User: The target is a bacterial MoaF-like domain-containing protein, possibly one domain of it, and the binder is a nanobody.

Target sequence: MTEKDRKLILDGKTIDYTYEGGWRFKVLFYNGLAAYQFLGDDGETVSNSNEDIPYNSRIIRDDLYHVVWHEKNIGDLVSLVIDTEKNRIHSAALLDYRGSKPILHFESGDIHDFSDE

Starting nanobody: QVQLQESGGGLVQPGGSLRLSCAASGRIFFIISMSWFRQAPGKEREFVATADWVTGDTFYADSVQGRFTVSRDNAKNTVYLQMNSLKPEDTAVYYCAILVGRSPTPPIEYWGQGTQVTVSS

Computed backbone of the complex, before any changes:
Amino acid sequence: MTEKDRKLILDGKTIDYTYEGGWRFKVLFYNGLAAYQFLGDDGETVSNSNEDIPYNSRIIRDDLYHVVWHEKNIGDLVSLVIDTEKNRIHSAALLDYRGSKPILHFESGDIHDFSDE
Amino acid sequence: QVQLQESGGGLVQPGGSLRLSCAASGRIFFIISMSWFRQAPGKEREFVATADWVTGDTFYADSVQGRFTVSRDNAKNTVYLQMNSLKPEDTAVYYCAILVGRSPTPPIEYWGQGTQVTVSS
């Protein structure tokens, strides 16, 4: 397994999850890039949010992934830990880091689906 | 960063009308909602009206239902508040708020500086 392969291990995967505060998202990984969508309660796409974001990832252990990406144009840094054994996702994100009031997002959620596509 | 700029406030007689505007600018990749709140002297800030950007629905506080109308211009990222049949009780600083989606994280709320509306005889 090459270093490139280790960094891009999520290519072809999608994850559908809801944070404990109730906001639901779908993330798609493809060609070393990420895209995400805001979803409604029923799992239907409400709006596309962003796409073509380069990502890095690693396997911490079987069923446990760490993924990071940087949305330079809006000043967001996102780190997700994806636990497919327990169906949990854990976010640590620094949002609007060039702004006067950056926001630390630190929240967990429930995975509804983690699959190929 | 997202910035909100309110305009349209002023002094008006009871029974009169005013139209407020609030334009959002900066790095906005999608808007979930834009809303109006108000705060009268000595009172807590209270909800007035919301334009939901996702559904197109509008929502109003009971105290303004039938007198105020919220509308939007998606191309300009702007929300409006048409205030008719104004009463002295509507006197307040009116604030615009925006709920913005970014990253796969809960939306972020930004607030404007407010615009004064005064209804007096």

What is the site like?

Advisor: It is mostly β-strand, with aromatic target residues such as Y19, W23, F25, Y36 and F38 alongside acidic E71, D76 and D96. The nanobody meets it mainly through CDR1 and CDR3. Numbering runs sequentially along each chain, without an antibody scheme. All structures and outcomes here are model predictions, untested by experiment.

User: What does F30H+P107V do to the starting nanobody?

Advisor: Predicted affinity is far lower, and the complex cannot be modelled reliably. Originally, CDR1's F30 lies against target F38, S47 and S49, and CDR3's P107 against target W23. Histidine is more polar and valine lacks proline's backbone constraint, so either could be responsible. The start remains the incumbent, the design to beat.

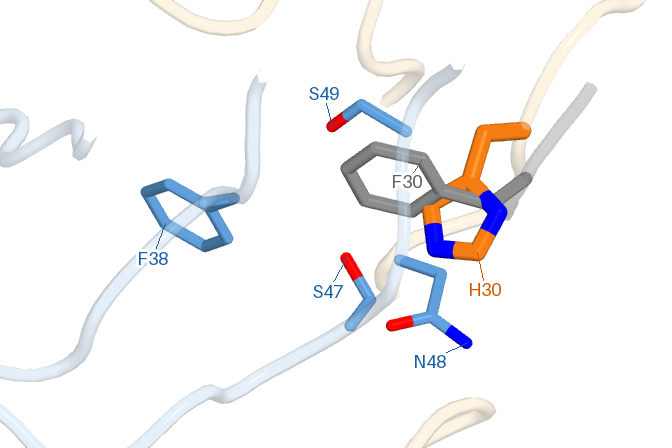
F30H beside target F38, S47 and S49, with the old side chain gray, the new one orange and target residues blue. Each close-up shows one of several predicted models, with close polar atoms joined by dashes; the discussion ignores those that don't recur across predictions.

User: And R27Y+L99K+P107V?

Advisor: Again predicted affinity is much lower, with no dependable binding arrangement. In the incumbent, CDR1's R27 hydrogen-bonds to the target N73 backbone, while CDR3's L99 and P107 touch target W23. Lysine may suit that ring less than leucine. P107V recurs, but is never tested alone.

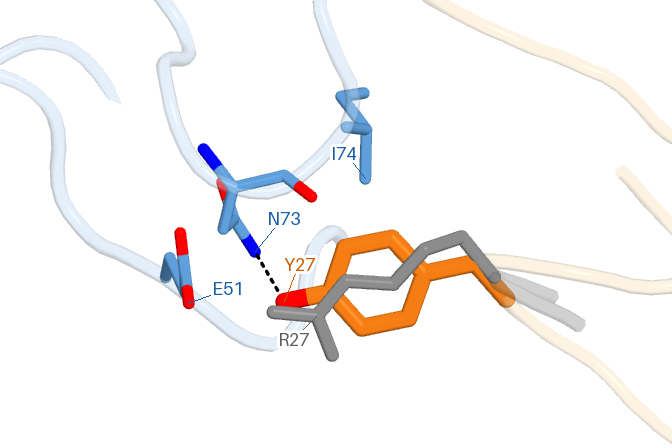
R27Y near target E51, N73 and I74.

User: What about F29S alone?

Advisor: Predicted affinity is higher, making this the incumbent. Binder F29 contacts target Y36, S49 and I74. Serine keeps I74 and adds a backbone hydrogen bond to target N50, although binder P104 loses one to target Y17. The smaller residue may let CDR1 settle differently.

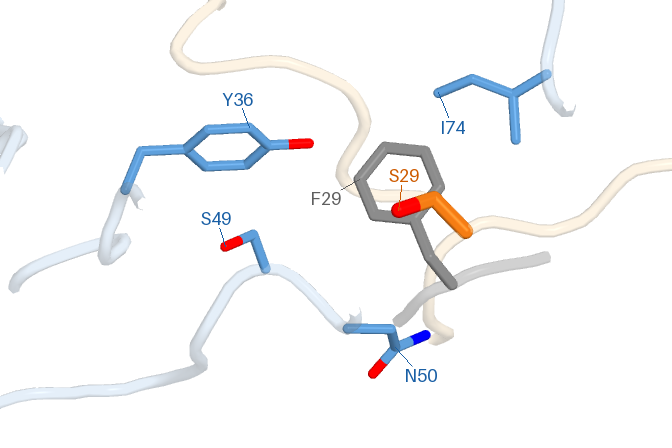
F29S among target Y36, S49, N50 and I74.

User: How does S29G+G101S+S103R fare?

Advisor: It has far lower predicted affinity, and its placement is uncertain. In the incumbent's CDR3, G101 only grazes target F38, whereas S103 hydrogen-bonds to target Y36, E71 and D76. Arginine complements acids in charge but may be too large here. Glycine at 29 could also loosen CDR1.

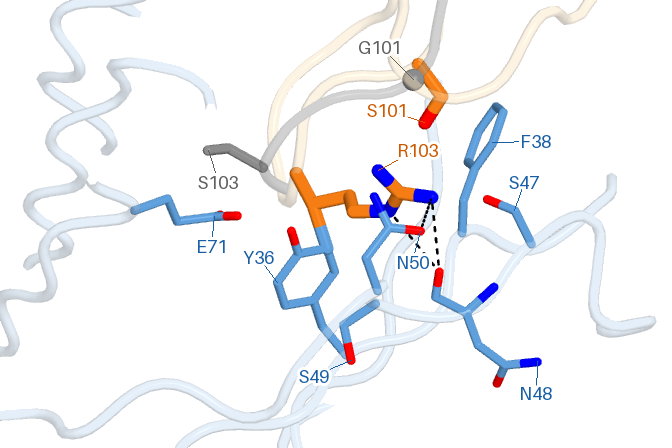
S103R and G101S with target Y36, F38 and E71.

User: What happens with P104A?

Advisor: Predicted affinity is about the same, so the incumbent stays. Alanine keeps proline's backbone hydrogen bond to target Y19 and its contacts with target F25 and Y36, but loses V27 and W69. Some CDR1 contacts also go. The proline ring appears dispensable.

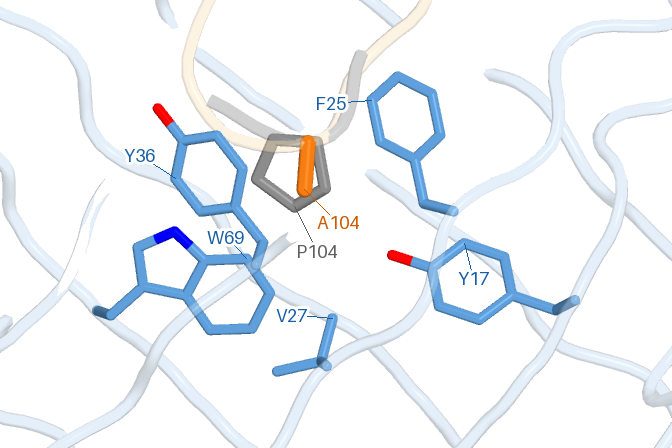
P104A beside target F25, V27, Y36 and W69.

User: And G101I+P104A+T105Y?

Advisor: This design has higher predicted affinity and becomes the incumbent. Binder I101 reaches target F25 and F38, adding nonpolar contact where glycine has no side chain. Binder Y105 retains threonine's contacts with target L95 and H105, extends to Y19, A93 and E107, and hydrogen-bonds to the H105 backbone. Binder S29 loses its bond to target N50. Since P104A alone changes little, the larger side chains plausibly supply the gain, in unknown shares.

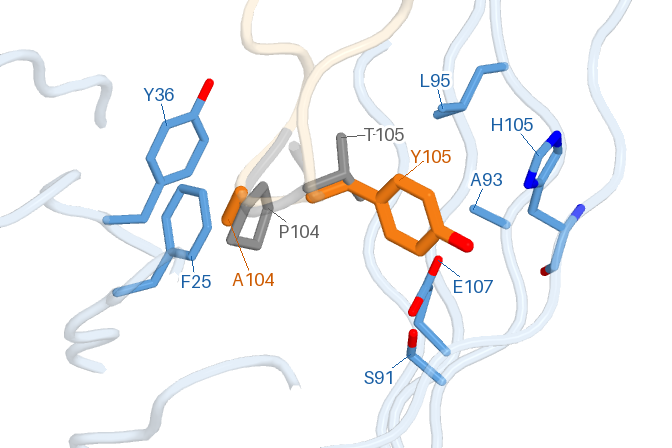
T105Y and P104A with target F25, Y36, A93, L95, H105 and E107.

User: What does F30R+I101Y+A104K give?

Advisor: Much lower predicted affinity, without a trustworthy model of the complex. The incumbent's F30 and I101 both touch target F38, and its A104 sits among target F25, Y36 and W69. Burying lysine there would probably be costly, though arginine's charge or tyrosine's bulk could also contribute.

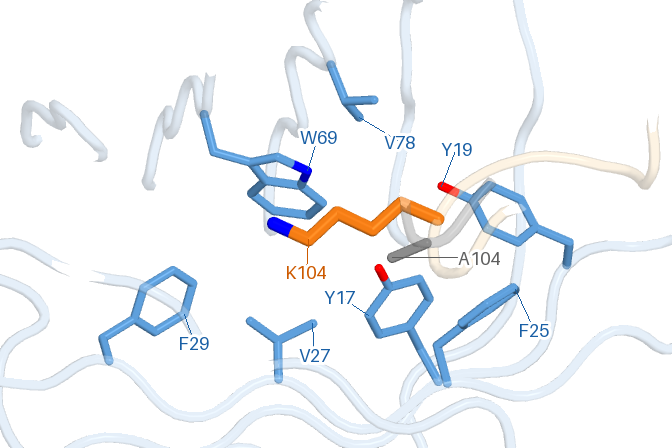
A104K, laid onto the earlier design's pose, among target Y17, Y19, F25, V27 and W69.

User: How about S29L+F30G+Y105T?

Advisor: Predicted affinity hardly moves, and the incumbent is kept. Binder L29 rests against target N50 and I74, but G30 gives up phenylalanine's contacts, and T105 reaches only target L95 and H105. Gains elsewhere, including binder V54 in CDR2 meeting target V46, may offset the losses.

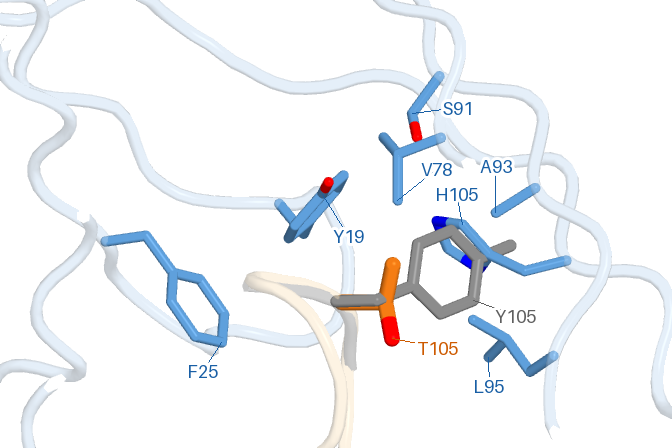
Y105T near target Y19, A93, L95 and H105.

User: What about I32L in CDR1?

Advisor: There is no clear change in predicted affinity. Leucine keeps isoleucine's contact with target F38 and adds target W23. These similarly sized nonpolar residues seem interchangeable, and I32 stays.

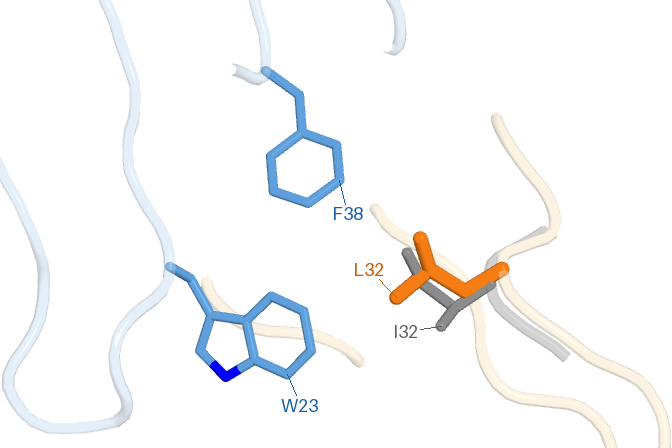
I32L beside target W23 and F38.

User: And Y110W in CDR3?

Advisor: Predicted affinity stays roughly level. Tyrosine's hydrogen bond to target D96 gives way to tryptophan's contact with target I103. Binder R102 loses its salt bridge to D96, while binder I101 gains target W23. The exchanges appear to balance, and Y110 is retained.

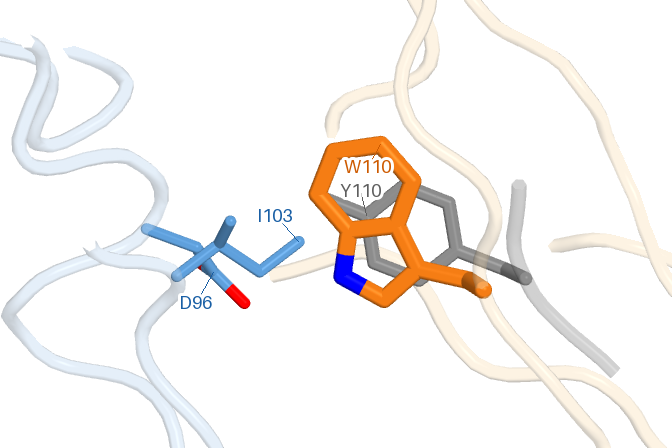
Y110W near target D96 and I103.

User: What comes of F30V+Y105S+Y110S?

Advisor: Predicted affinity is lower than the incumbent's. All these side chains shrink: binder V30 keeps only target S47, S105 keeps only target L95, and S110 no longer bonds to target D96. Reduced coverage is a likely cause, though no single substitution is isolated.

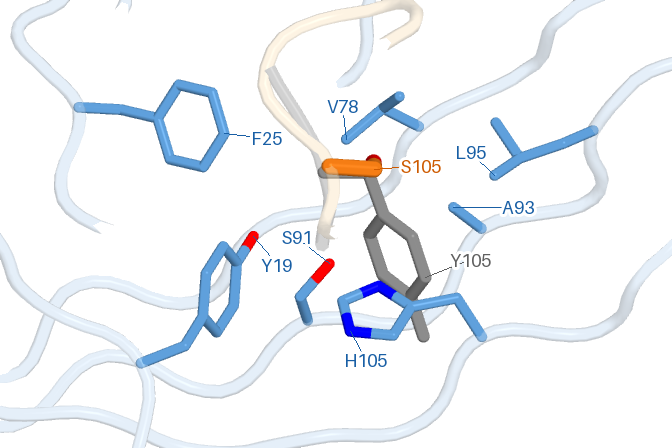
Y105S with target Y19, A93, L95 and H105.

User: What does I32V do?

Advisor: It leaves predicted affinity essentially unchanged. Valine touches target W23 instead of F38. As with leucine, this suggests some latitude among aliphatic residues. The incumbent stands.

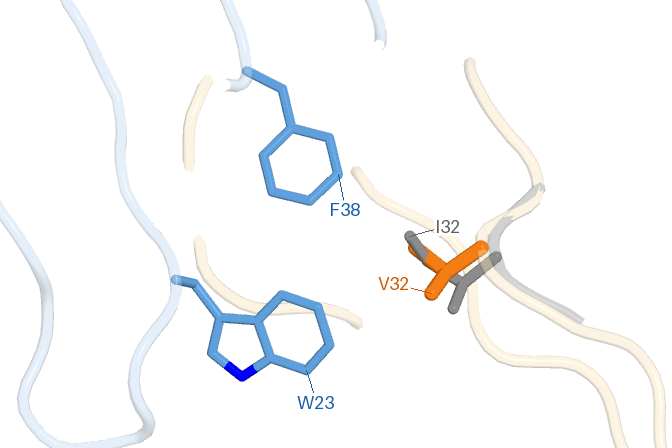
I32V next to target W23 and F38.

User: How does I101M+S103F+P107W compare?

Advisor: Far lower predicted affinity results, and the binding geometry is unresolved. The incumbent's S103 hydrogen-bonds with target Y36, W69 and E71. Phenylalanine removes its hydroxyl and adds bulk, so crowding is plausible, as with arginine. However, the binder's I101 against target F25 and F38, and its P107 against target W23, are replaced too.

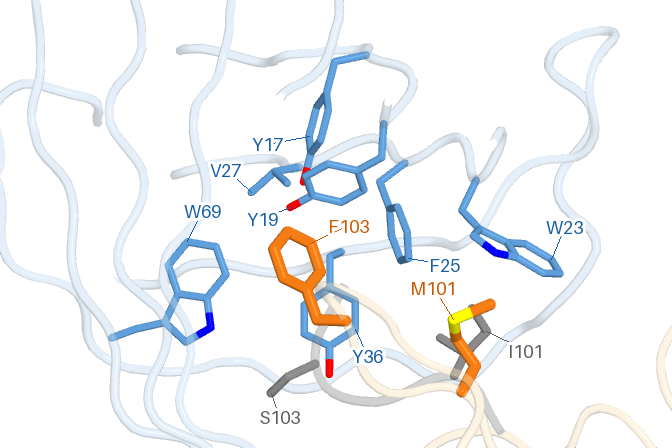
S103F and I101M with target W23, F25, Y36 and W69.

User: And S29Y+A104L+P106W?

Advisor: Here predicted affinity is much lower. Binder Y29 merely brushes target N50. Binder L104 adds target V27 but loses the backbone hydrogen bond to target Y19, and binder W106 trades proline's contact with target W23 for H105. The enlarged residues may displace CDR3, though the contacts do not fully explain so large a drop.

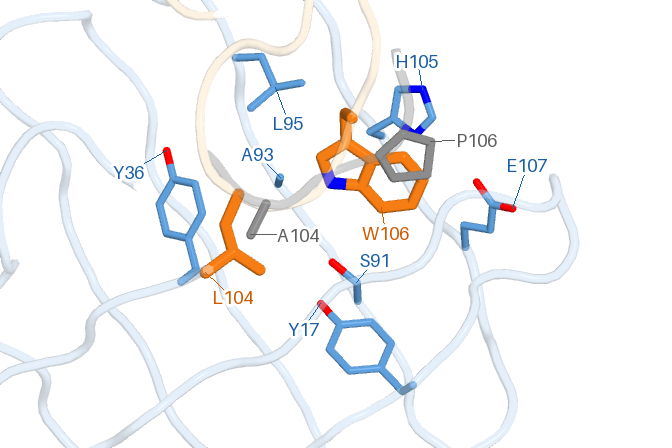
A104L and P106W with target Y36, L95, H105 and E107.

User: What about S29F+V100L?

Advisor: Predicted affinity is far higher, and this becomes the incumbent. Where serine only skims target N48 and I74, binder F29 nestles against target Y36, F38, N48 and S49, with a backbone hydrogen bond to N48. Binder R27 gains a hydrogen bond to target Y36. CDR3 position 100 makes no lasting target contact with either residue, so F29 is the more visible explanation, but L100 could help shape the loop. Since removing F29 helps in the starting design, its value seems to depend on its surroundings.

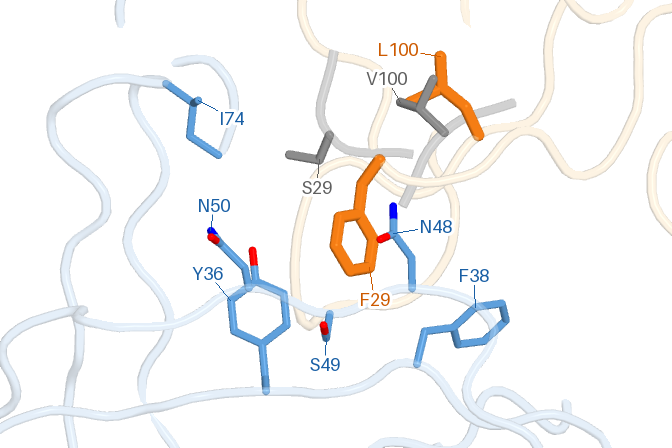
S29F and V100L with target Y36, F38, N48 and S49.

User: What happens with F29M+I108L?

Advisor: The pair gives lower predicted affinity, so the incumbent remains. Binder M29 preserves most of phenylalanine's contacts but loses target S49. In CDR3, L108 touches target L95 and I103 just as isoleucine does. A flat ring may fit the target's aromatics better than flexible methionine, although I108L could also matter.

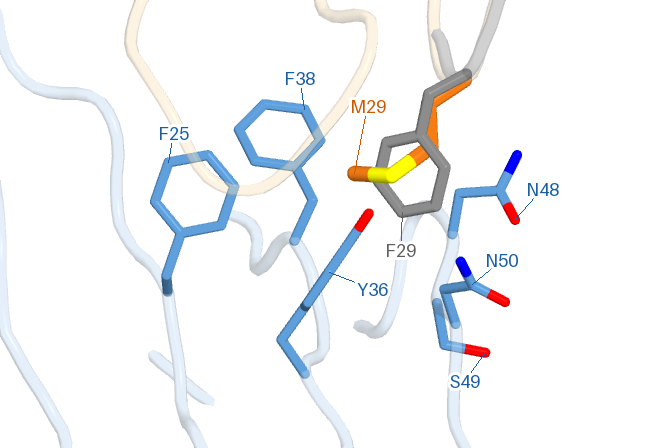
F29M among target Y36, F38, N48 and S49.

User: And Y105T alone?

Advisor: Predicted affinity is lower. Threonine still touches target L95 and H105, but loses tyrosine's contacts with target Y19, V78, A93 and E107 and its hydrogen bonding to H105. This isolates tyrosine's advantage, probably from filling the space while offering polar partners. The earlier neutral design containing Y105T may have had compensation from its CDR1 changes.

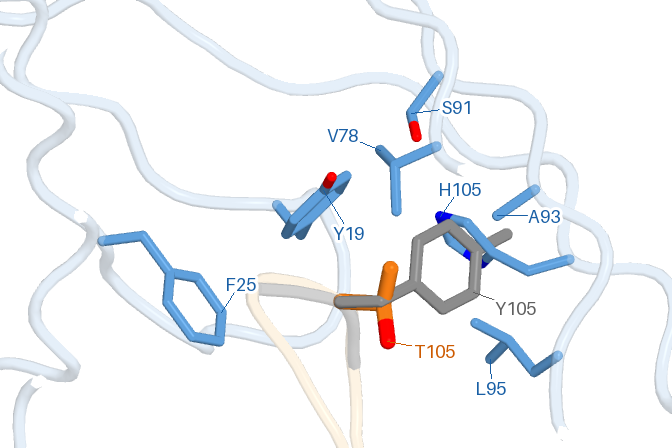
Y105T with target Y19, V78, A93, L95 and H105.

User: Which design comes out best?

Advisor: The one reached with S29F+V100L. Relative to the start it carries V100L+G101I+P104A+T105Y, with F29 restored. Its predicted affinity is far higher, and its interface is modelled with confidence.

Final sequence: QVQLQESGGGLVQPGGSLRLSCAASGRIFFIISMSWFRQAPGKEREFVATADWVTGDTFYADSVQGRFTVSRDNAKNTVYLQMNSLKPEDTAVYYCAILLIRSAYPPIEYWGQGTQVTVSS

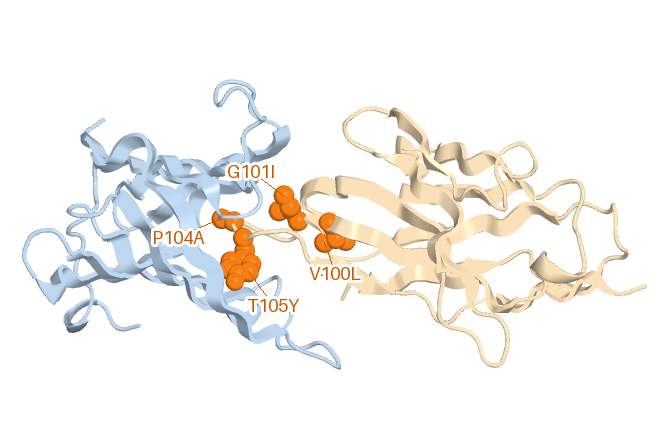
The final complex, with the target pale blue, the binder pale orange and side chains differing from the start as orange spheres.

User: What does this target want from a binder?

Advisor: The predictions favor nonpolar coverage of its aromatic strands, supported by hydrogen bonds. The clearest case is tyrosine at binder 105, spanning target Y19, L95 and H105. With CDR3 as in the best design, they also favor binder F29 against target Y36 and F38, and I101 against target F25 and F38, though those gains come with other substitutions.

Binder 104 suits alanine or proline, 32 accepts isoleucine, leucine or valine, and 110 accepts tyrosine or tryptophan. The best design also keeps binder S103 hydrogen-bonded to target D76, R102 paired with target D76 and D96, and P106 and P107 against target W23.

The predictions argue against shrinking binder 105. More tentatively, because the evidence comes from combined substitutions, they disfavor bulky or charged residues at binder 103 and 104, histidine or arginine at 30, and replacing the prolines at 106 and 107.